# Shaping a minibinder against the Tir chaperone CesT

The target is the Tir chaperone protein, CesT, from Vibrio mangrovi. Its site is a stretch of beta strands bordered by loops and a helix, with a largely nonpolar middle and charged edges.

Target sequence: MLHHQQIRSMIERQLSHPGLFDSSGKACYQNPDGHGCFLWIPEGEPVIYIYGCLLDIEPRVDGQLLAHALALNLEREMSGSGAIALNTQTHQLVFRMTYPVQRDTNITPLITQFLNRLVQLRQELQQGRGGRGKPSSGRERQTVPVFLQSGSLAWLHQTD

The starting design is a 64-residue minibinder: MLFRRKNARARAIARRLADLRFGDERLLQVMEFDDGSFAVELERDGRYRFERMSDEEFERRLRA

The predicted pose of the binder on its target:
Amino acid sequence: MLHHQQIRSMIERQLSHPGLFDSSGKACYQNPDGHGCFLWIPEGEPVIYIYGCLLDIEPRVDGQLLAHALALNLEREMSGSGAIALNTQTHQLVFRMTYPVQRDTNITPLITQFLNRLVQLRQELQQGRGGRGKPSSGRERQTVPVFLQSGSLAWLHQTD
Amino acid sequence: MLFRRKNARARAIARRLADLRFGDERLLQVMEFDDGSFAVELERDGRYRFERMSDEEFERRLRA
Repeated sequence: MLHHQQIRSMIERQLSHPGLFDSSGKACYQNPDGHGCFLWIPEGEPVIYIYGCLLDIEPRVDGQLLAHALALNLEREMSGSGAIALNTQTHQLVFRMTYPVQRDTNITPLITQFLNRLVQLRQELQQGRGGRGKPSSGRERQTVPVFLQSGSLAWLHQTD
Repeated sequence: MLFRRKNARARAIARRLADLRFGDERLLQVMEFDDGSFAVELERDGRYRFERMSDEEFERRLRA
């Protein structure tokens, strides 16, 4: 079994980015095209999460968009490793991939696949959205996201 | 760990992300590193980018 520090070092070597991860296993990665994602390697699990924001939502008017996002979660192109989730604290749709990490894991194609899909999902979801400004509703104030604890940005970290 | 809701500072920032701007860019997501620095995802006109910054710079931009 790979230890947390070994996983961090392996991925840093593959990306030619020493010091990419902090000691908690958090990183931000940006490719030359300017697209980026967050990376997280939790303690005690040999996995890596790759995630990024898709777009802001306003629940009062974006119900069809949310239904579309849920439908995308069932498509064959959404691998069992990927999910679209709602961060109800920030009112954002988030895309996350989860991969087991082994000695033979090559992270570069996984990040490339993630970023390509993130851009594609952003474009697809934004097409159904014409005329909407920024989310202005504080209506998502009741947003303690159980779903986010299963794999999203703000709620994933049960440290210790 | 700004995106964790258990951190009081992270929760305060997360509750306001939709309204926060760094200049003409909207602040979408924030990650706090162990050394207290941040990485932020910013958006303008459908274009996304990341920026790393110190704690001091992050606080300064939040007040602007």

All structures and outcomes here come from computer prediction, with nothing measured at the bench.

At the start, the binder's second, third and fourth strands cover target Cys28, Phe38 and Cys53, while salt bridges reach target Lys26, Asp56 and Arg122. Each variant is made from the best design so far, called the baseline, and compared with it.

## The central strands

What follows from L28K in the binder's second strand and F50I in its fourth? The variant ranks far better. Binder Lys28 keeps leucine's contact with target Cys53 and its backbone hydrogen bond to target Gln92, and its positive tip adds a salt bridge to target Asp56. Binder Ile50 covers the same patch as phenylalanine, target Cys28 and Gly36 through Phe38, and gains a backbone hydrogen bond to target Gln30 as the pose shifts. The smaller side chain may let the backbones approach, though either swap could be responsible. Both enter the baseline.

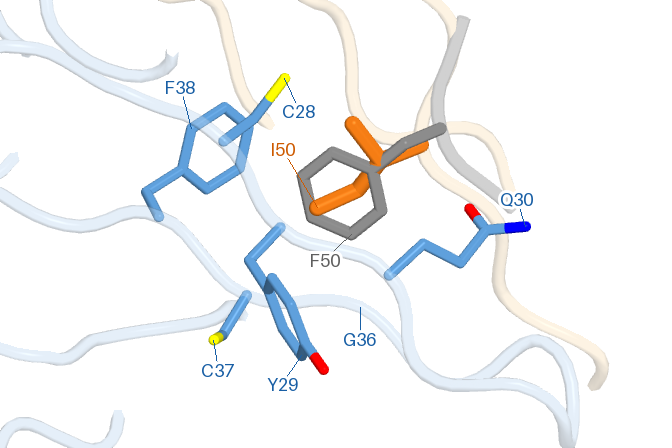
F50I beside target Cys28, Gln30 and Phe38, with the old side chain gray, the new one orange and target residues blue. Dashes in these pictures mark polar contacts in a single prediction; the text counts only contacts that most of the models share.

How does the binder fare with M31F and I50L? Computed binding goes down sharply. In the baseline, binder Met31 lies against target Lys26, Ala27, Phe38 and Tyr51, and binder Ile50 covers the neighboring patch. The variant cannot be placed reliably, so its contacts are unknown. Both swaps preserve nonpolar character, which suggests that shape matters at one position or both.

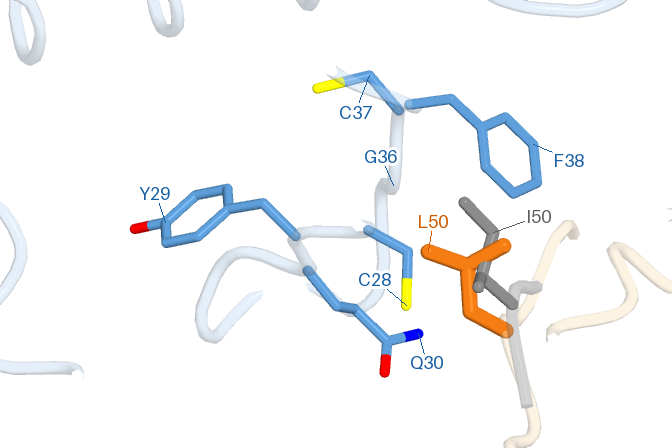
I50L with target Cys28, Gln30 and Phe38.

Suppose the second strand takes K28L, Q29L and V30A together? This is a far poorer predicted binder, with no dependable pose. Leucine cannot form binder Lys28's salt bridge to target Asp56. Binder Gln29 also gives up its amide beside target Phe38 and Cys53, whereas binder Val30 only grazes target Trp155 to begin with. Lost polar chemistry is a plausible cause.

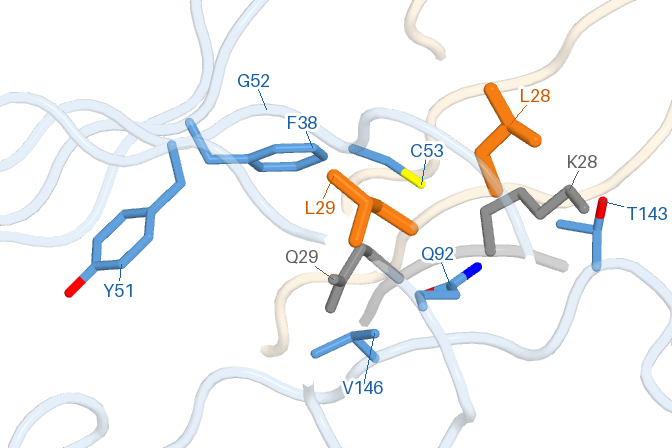
Q29L and K28L near target Phe38, Cys53 and Gln92.

What about R11K in the first helix, paired with I50F? The pair ranks far worse. Binder position 11 has no lasting target contact with either side chain. Binder Phe50 covers the same residues as isoleucine, but the backbone hydrogen bond to target Gln30 disappears, as does the bond from binder Glu41 to the backbone of target Cys53. This supports the idea that the bulky ring holds the backbones apart.

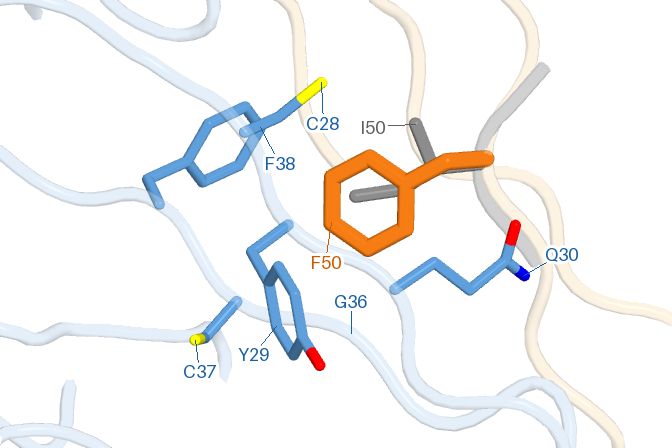
I50F among target Cys28, Gln30, Gly36 and Phe38.

Where do Y48L and R52V, both in the fourth strand, leave the design? Computed binding drops steeply, and the variant's placement is uncertain. In the baseline, binder Tyr48 hydrogen-bonds to the backbone of target Leu54 and rests against target Arg122, while binder Arg52 just brushes target Cys28. Leucine has neither tyrosine's hydroxyl nor its flat ring, making that swap the likelier cause.

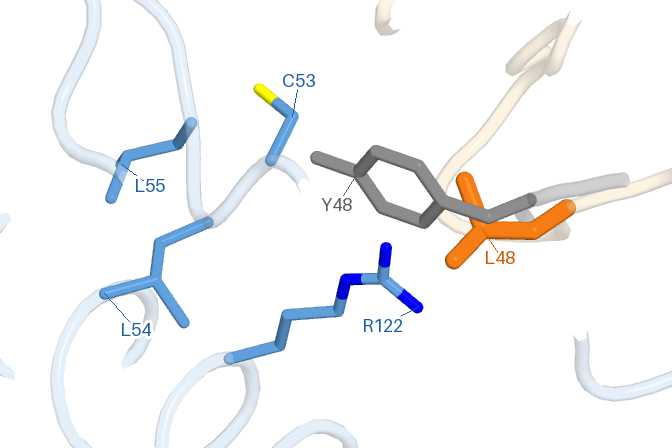
Y48L near target Leu54 and Arg122, with the variant laid onto the earlier design's pose.

## The edge around target Asp22 and Lys26

What happens with M31F and F33W in the second strand? The variant ranks far worse and has no trustworthy pose. Binder Met31 and Phe33 normally share target Lys26 and Ala27, with the phenylalanine also reaching target Asp22. Larger, rigid rings may crowd this surface. M31F has now appeared in two steep losses, though never alone.

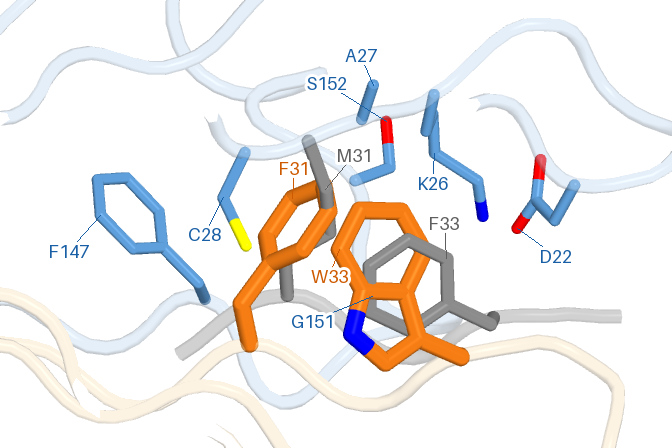
M31F and F33W beside target Asp22, Lys26 and Ala27.

How do the loop swaps R15L and D34S combine with F33L? They give a much poorer predicted binder, whose contacts cannot be read with confidence. In the baseline, binder Asp34 hydrogen-bonds to target Asp22, Ser23 and Ser24 and forms a salt bridge with target Lys26. Serine would ease the repulsion from target Asp22, but lacks the charge for that bridge. Binder Phe33 loses its ring too, so the cause is unresolved, although binder Arg15, which only skims target Gln89, seems less likely.

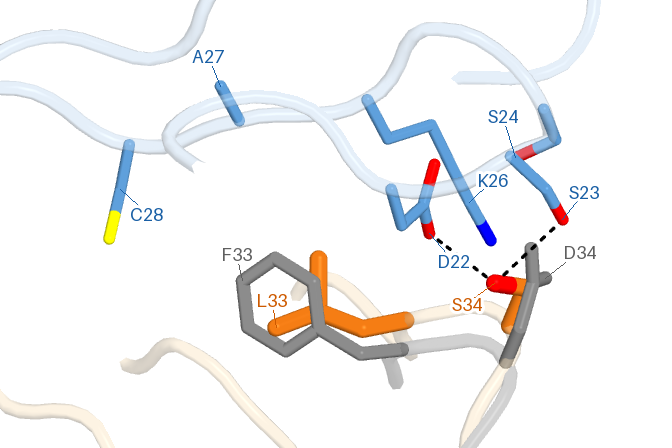
D34S and F33L with target Asp22, Ser23, Ser24 and Lys26.

And if R15K accompanies M31D? Computed binding falls a long way, and no reliable pose emerges. Lysine preserves the charge at the binder's peripheral position 15. Aspartate, however, puts a short, charged group where binder Met31 meets target Ala27, Phe38 and Tyr51. Burying that charge probably costs more than nearby target Lys26 can repay.

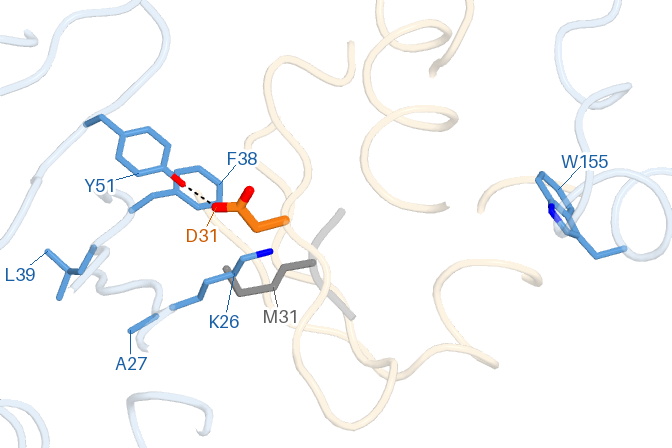
M31D near target Lys26, Ala27, Phe38 and Tyr51.

## The surface by target Phe38 and Cys53

What do L27Q in the second strand and E41Q in the third bring? The design ranks worse. Binder Gln41 keeps glutamate's contact with target Phe38 and its hydrogen bond to the backbone of target Cys53, but loses the salt bridge to target Arg122. Binder Gln27 picks up target Thr143. Despite other new contacts, the shifted pose breaks the backbone bond from binder Lys28 to target Gln92 and the bond from binder Tyr48 to target Leu54, which may explain the decline.

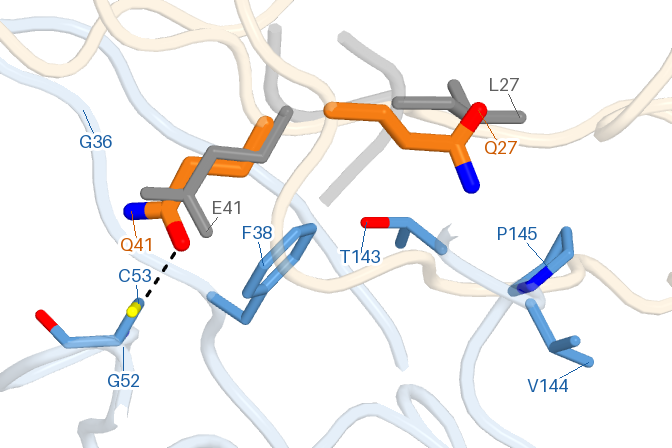
E41Q and L27Q with target Phe38, Cys53 and Thr143.

What is the effect of E41A with the loop swap A18S? Computed binding goes up, and both swaps join the baseline. Binder Ala41 still touches target Phe38 but gives up the bonds to target Arg122 and Cys53. Binder Gln29 now hydrogen-bonds to that cysteine's backbone and meets target Gly52, while binder Arg52 settles against target Cys28. Binder position 18 has no regular contact before or after, so a reasonable inference is that the small alanine lets its neighbors fit better.

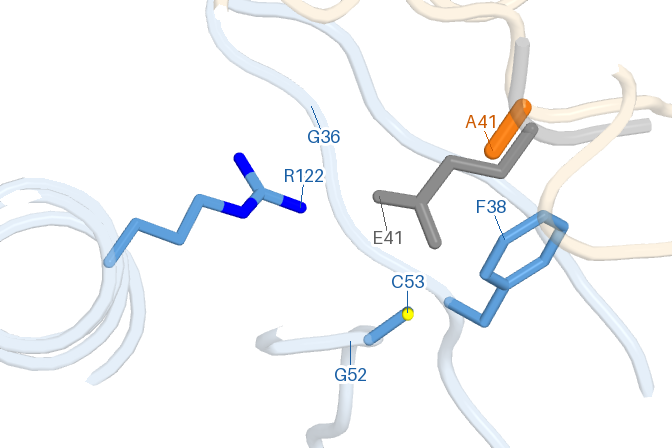
E41A beside target Phe38, Gly52, Cys53 and Arg122.

How does a variant with A14G in a loop and A39G and A41E in the third strand compare? It is a poorer predicted binder. Binder Glu41 regains its bonds to target Arg122 and Cys53, while binder Gln29 loses its new hydrogen bond and its contact with target Gly52. The two side chains appear to compete. Glycine also loosens binder position 39's hold on target Cys28, and binder position 14 loses faint contact with target Gln89 and Thr90.

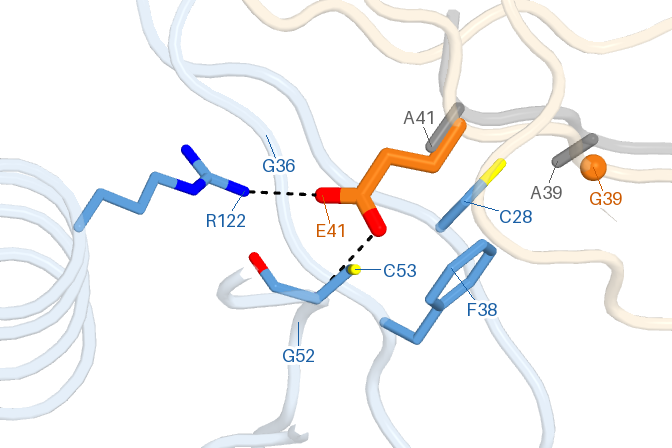
A41E and A39G near target Cys28, Phe38, Cys53 and Arg122.

## The binder's loops and adjoining strands

What comes of A14G alongside L20Y and F22V in the first strand? This variant ranks better and becomes the baseline. Binder positions 20 and 22 make no sustained target contact in either form. Binder position 14 trades light contact with target Gln89 and Thr90 for equally light contact with target Thr143 through Pro145. In the shifted pose, binder Ser18 hydrogen-bonds to target Asp56. The benefit may therefore be indirect, and no single swap can claim it.

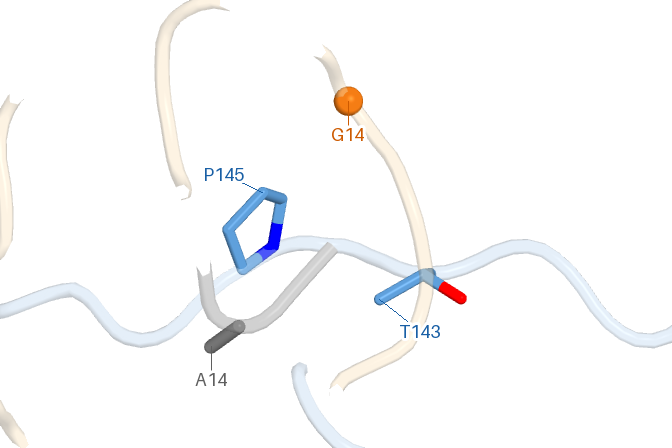
A14G near target Thr143 and Pro145, with the old binder laid onto the new pose.

Suppose A39G is paired with L2K, near the binder's amino terminus? Computed binding goes down. Binder position 2 stays out of the interface, while Gly39 only grazes target Cys28 and Phe38. Losing alanine's methyl group against that cysteine may matter, as may glycine's tendency to weaken a strand. New contacts from binder Met31 to target Tyr51 and binder Phe33 to target Cys28 evidently do not compensate.

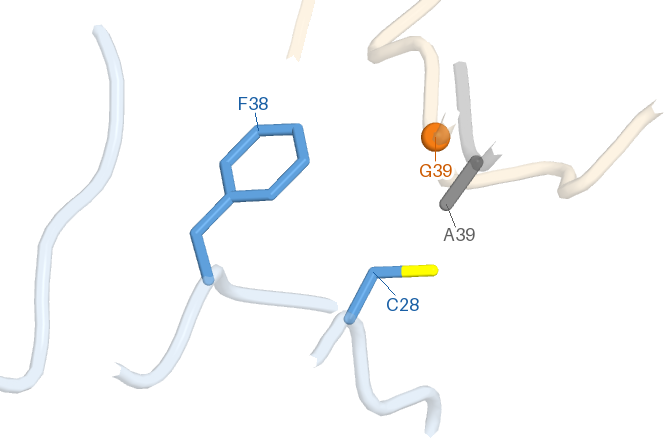
A39G with target Cys28 and Phe38.

What if L2K comes with L27I instead? The result ranks far worse. Neither binder position holds a steady contact before or after. The pose moves, bringing binder Lys28 against target Asp56 while binder Ser18 loses its hydrogen bond there. These contacts do not account for so large a drop.

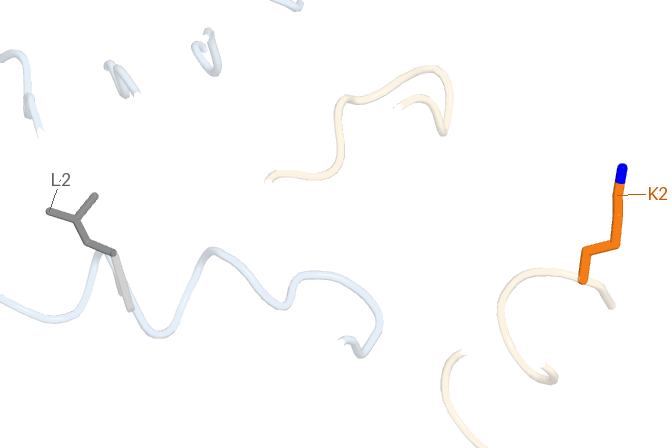
L2K, with the old binder laid onto the new pose and no target residue close enough to draw.

How does A41E fare with V30L in the second strand? The pair makes a poorer predicted binder. Binder position 30 has no stable target contact with either side chain. Binder Glu41 again bridges to target Arg122 and bonds to the backbone of target Cys53, and again binder Gln29 loses its own bond there and its contact with target Gly52. Seeing this exchange with different accompanying swaps strengthens the case for alanine.

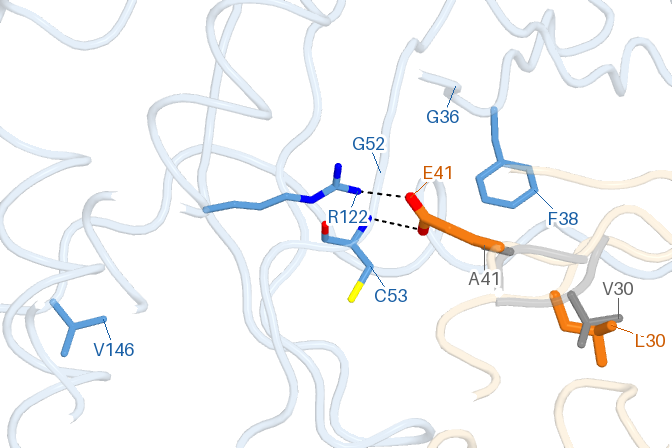
A41E and V30L with target Phe38, Cys53, Arg122 and Val146.

Where does the second strand stand with R26H and F33Q? Computed binding goes down by a wide margin. Binder position 26 loses only a glancing contact with target Asp56. Binder Gln33 merely brushes target Asp22, Lys26 and Ala27, against which phenylalanine sits firmly. A flexible amide is probably a poor substitute for that ring, and the tryptophan and leucine variants also fit a preference for phenylalanine.

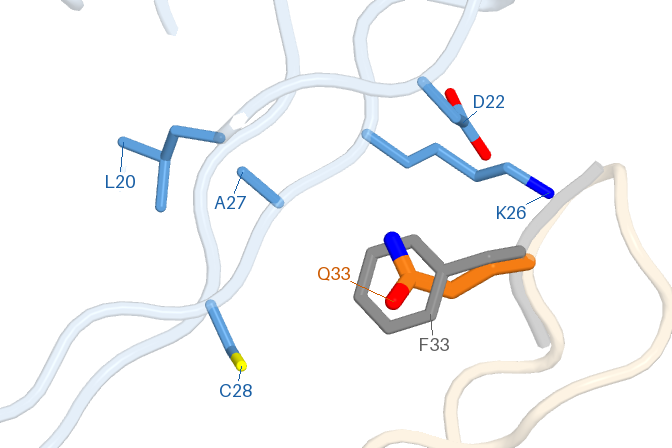
F33Q beside target Leu20, Asp22, Lys26 and Ala27.

What do L2R and R5S do in the binder's opening loop? The variant ranks about the same, and the baseline stays. Although the pose shifts, neither position engages the target before or after. Since arginine is tolerated here, positive charge at binder position 2 seems an insufficient explanation for the losses involving L2K.

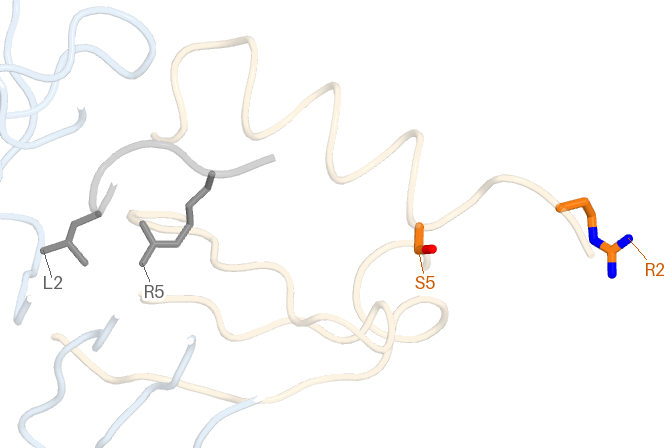
R5S and L2R, with the old binder laid onto the new pose and no target residue within drawing range.

What results from R16G in a loop and E32D in the second strand? The design ranks worse. Binder Arg16 hydrogen-bonds to the backbone of target His91 and lies along that residue and target Arg141 through Thr143, whereas glycine only skims target Thr90 and His91. Binder Asp32 preserves glutamate's backbone bond to target Lys26, so the missing arginine is the likelier cause. Binder Tyr48 also loses its bond to target Leu54 as the pose shifts.

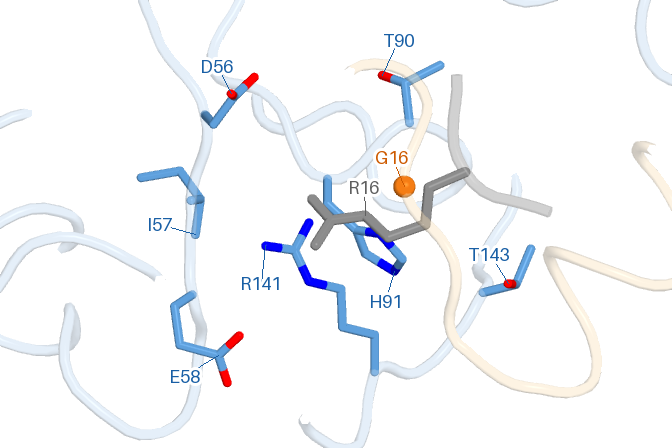
R16G near target Thr90, His91, Arg141 and Thr143.

## The whole interface

The best design carries A14G, A18S, L20Y, F22V, L28K, E41A and F50I. It ranks far better than the start, and its interface is predicted with confidence.

Its sequence is: MLFRRKNARARAIGRRLSDYRVGDERLKQVMEFDDGSFAVALERDGRYRIERMSDEEFERRLRA

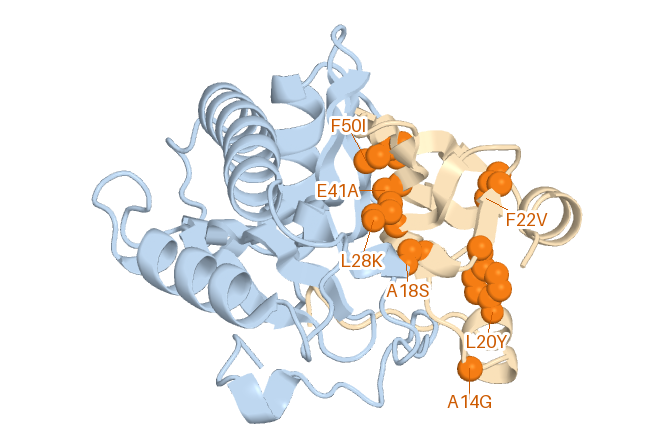
The final complex, with the target pale blue, the binder pale orange and side chains that differ from the start as orange spheres.

The predictions favor compact nonpolar side chains over target Cys28 and Phe38: isoleucine at binder position 50 and alanine at 39 and 41. Their modest size appears to leave room for hydrogen bonds involving the backbone, from binder Ile50 to target Gln30 and from binder Gln29 to target Cys53. Beside them, the binder's flexible Met31 and aromatic Phe33 cover target Lys26 and Ala27.

Around that center, the predictions favor polar anchors. Binder Lys28 and Ser18 meet target Asp56, binder Asp34 holds the target's serine loop and Lys26, binder Tyr48 offers its hydroxyl to target Leu54, and binder Arg16 reaches target His91 and the loop around target Gln142.

They disfavor phenylalanine or aspartate at binder position 31, phenylalanine or leucine at 50, glycine at 39, the tested replacements for Phe33, and removal of the anchors. Because the swaps come in groups, each preference remains an inference. Among the best supported is to keep binder position 41 small, even at the price of a salt bridge to target Arg122.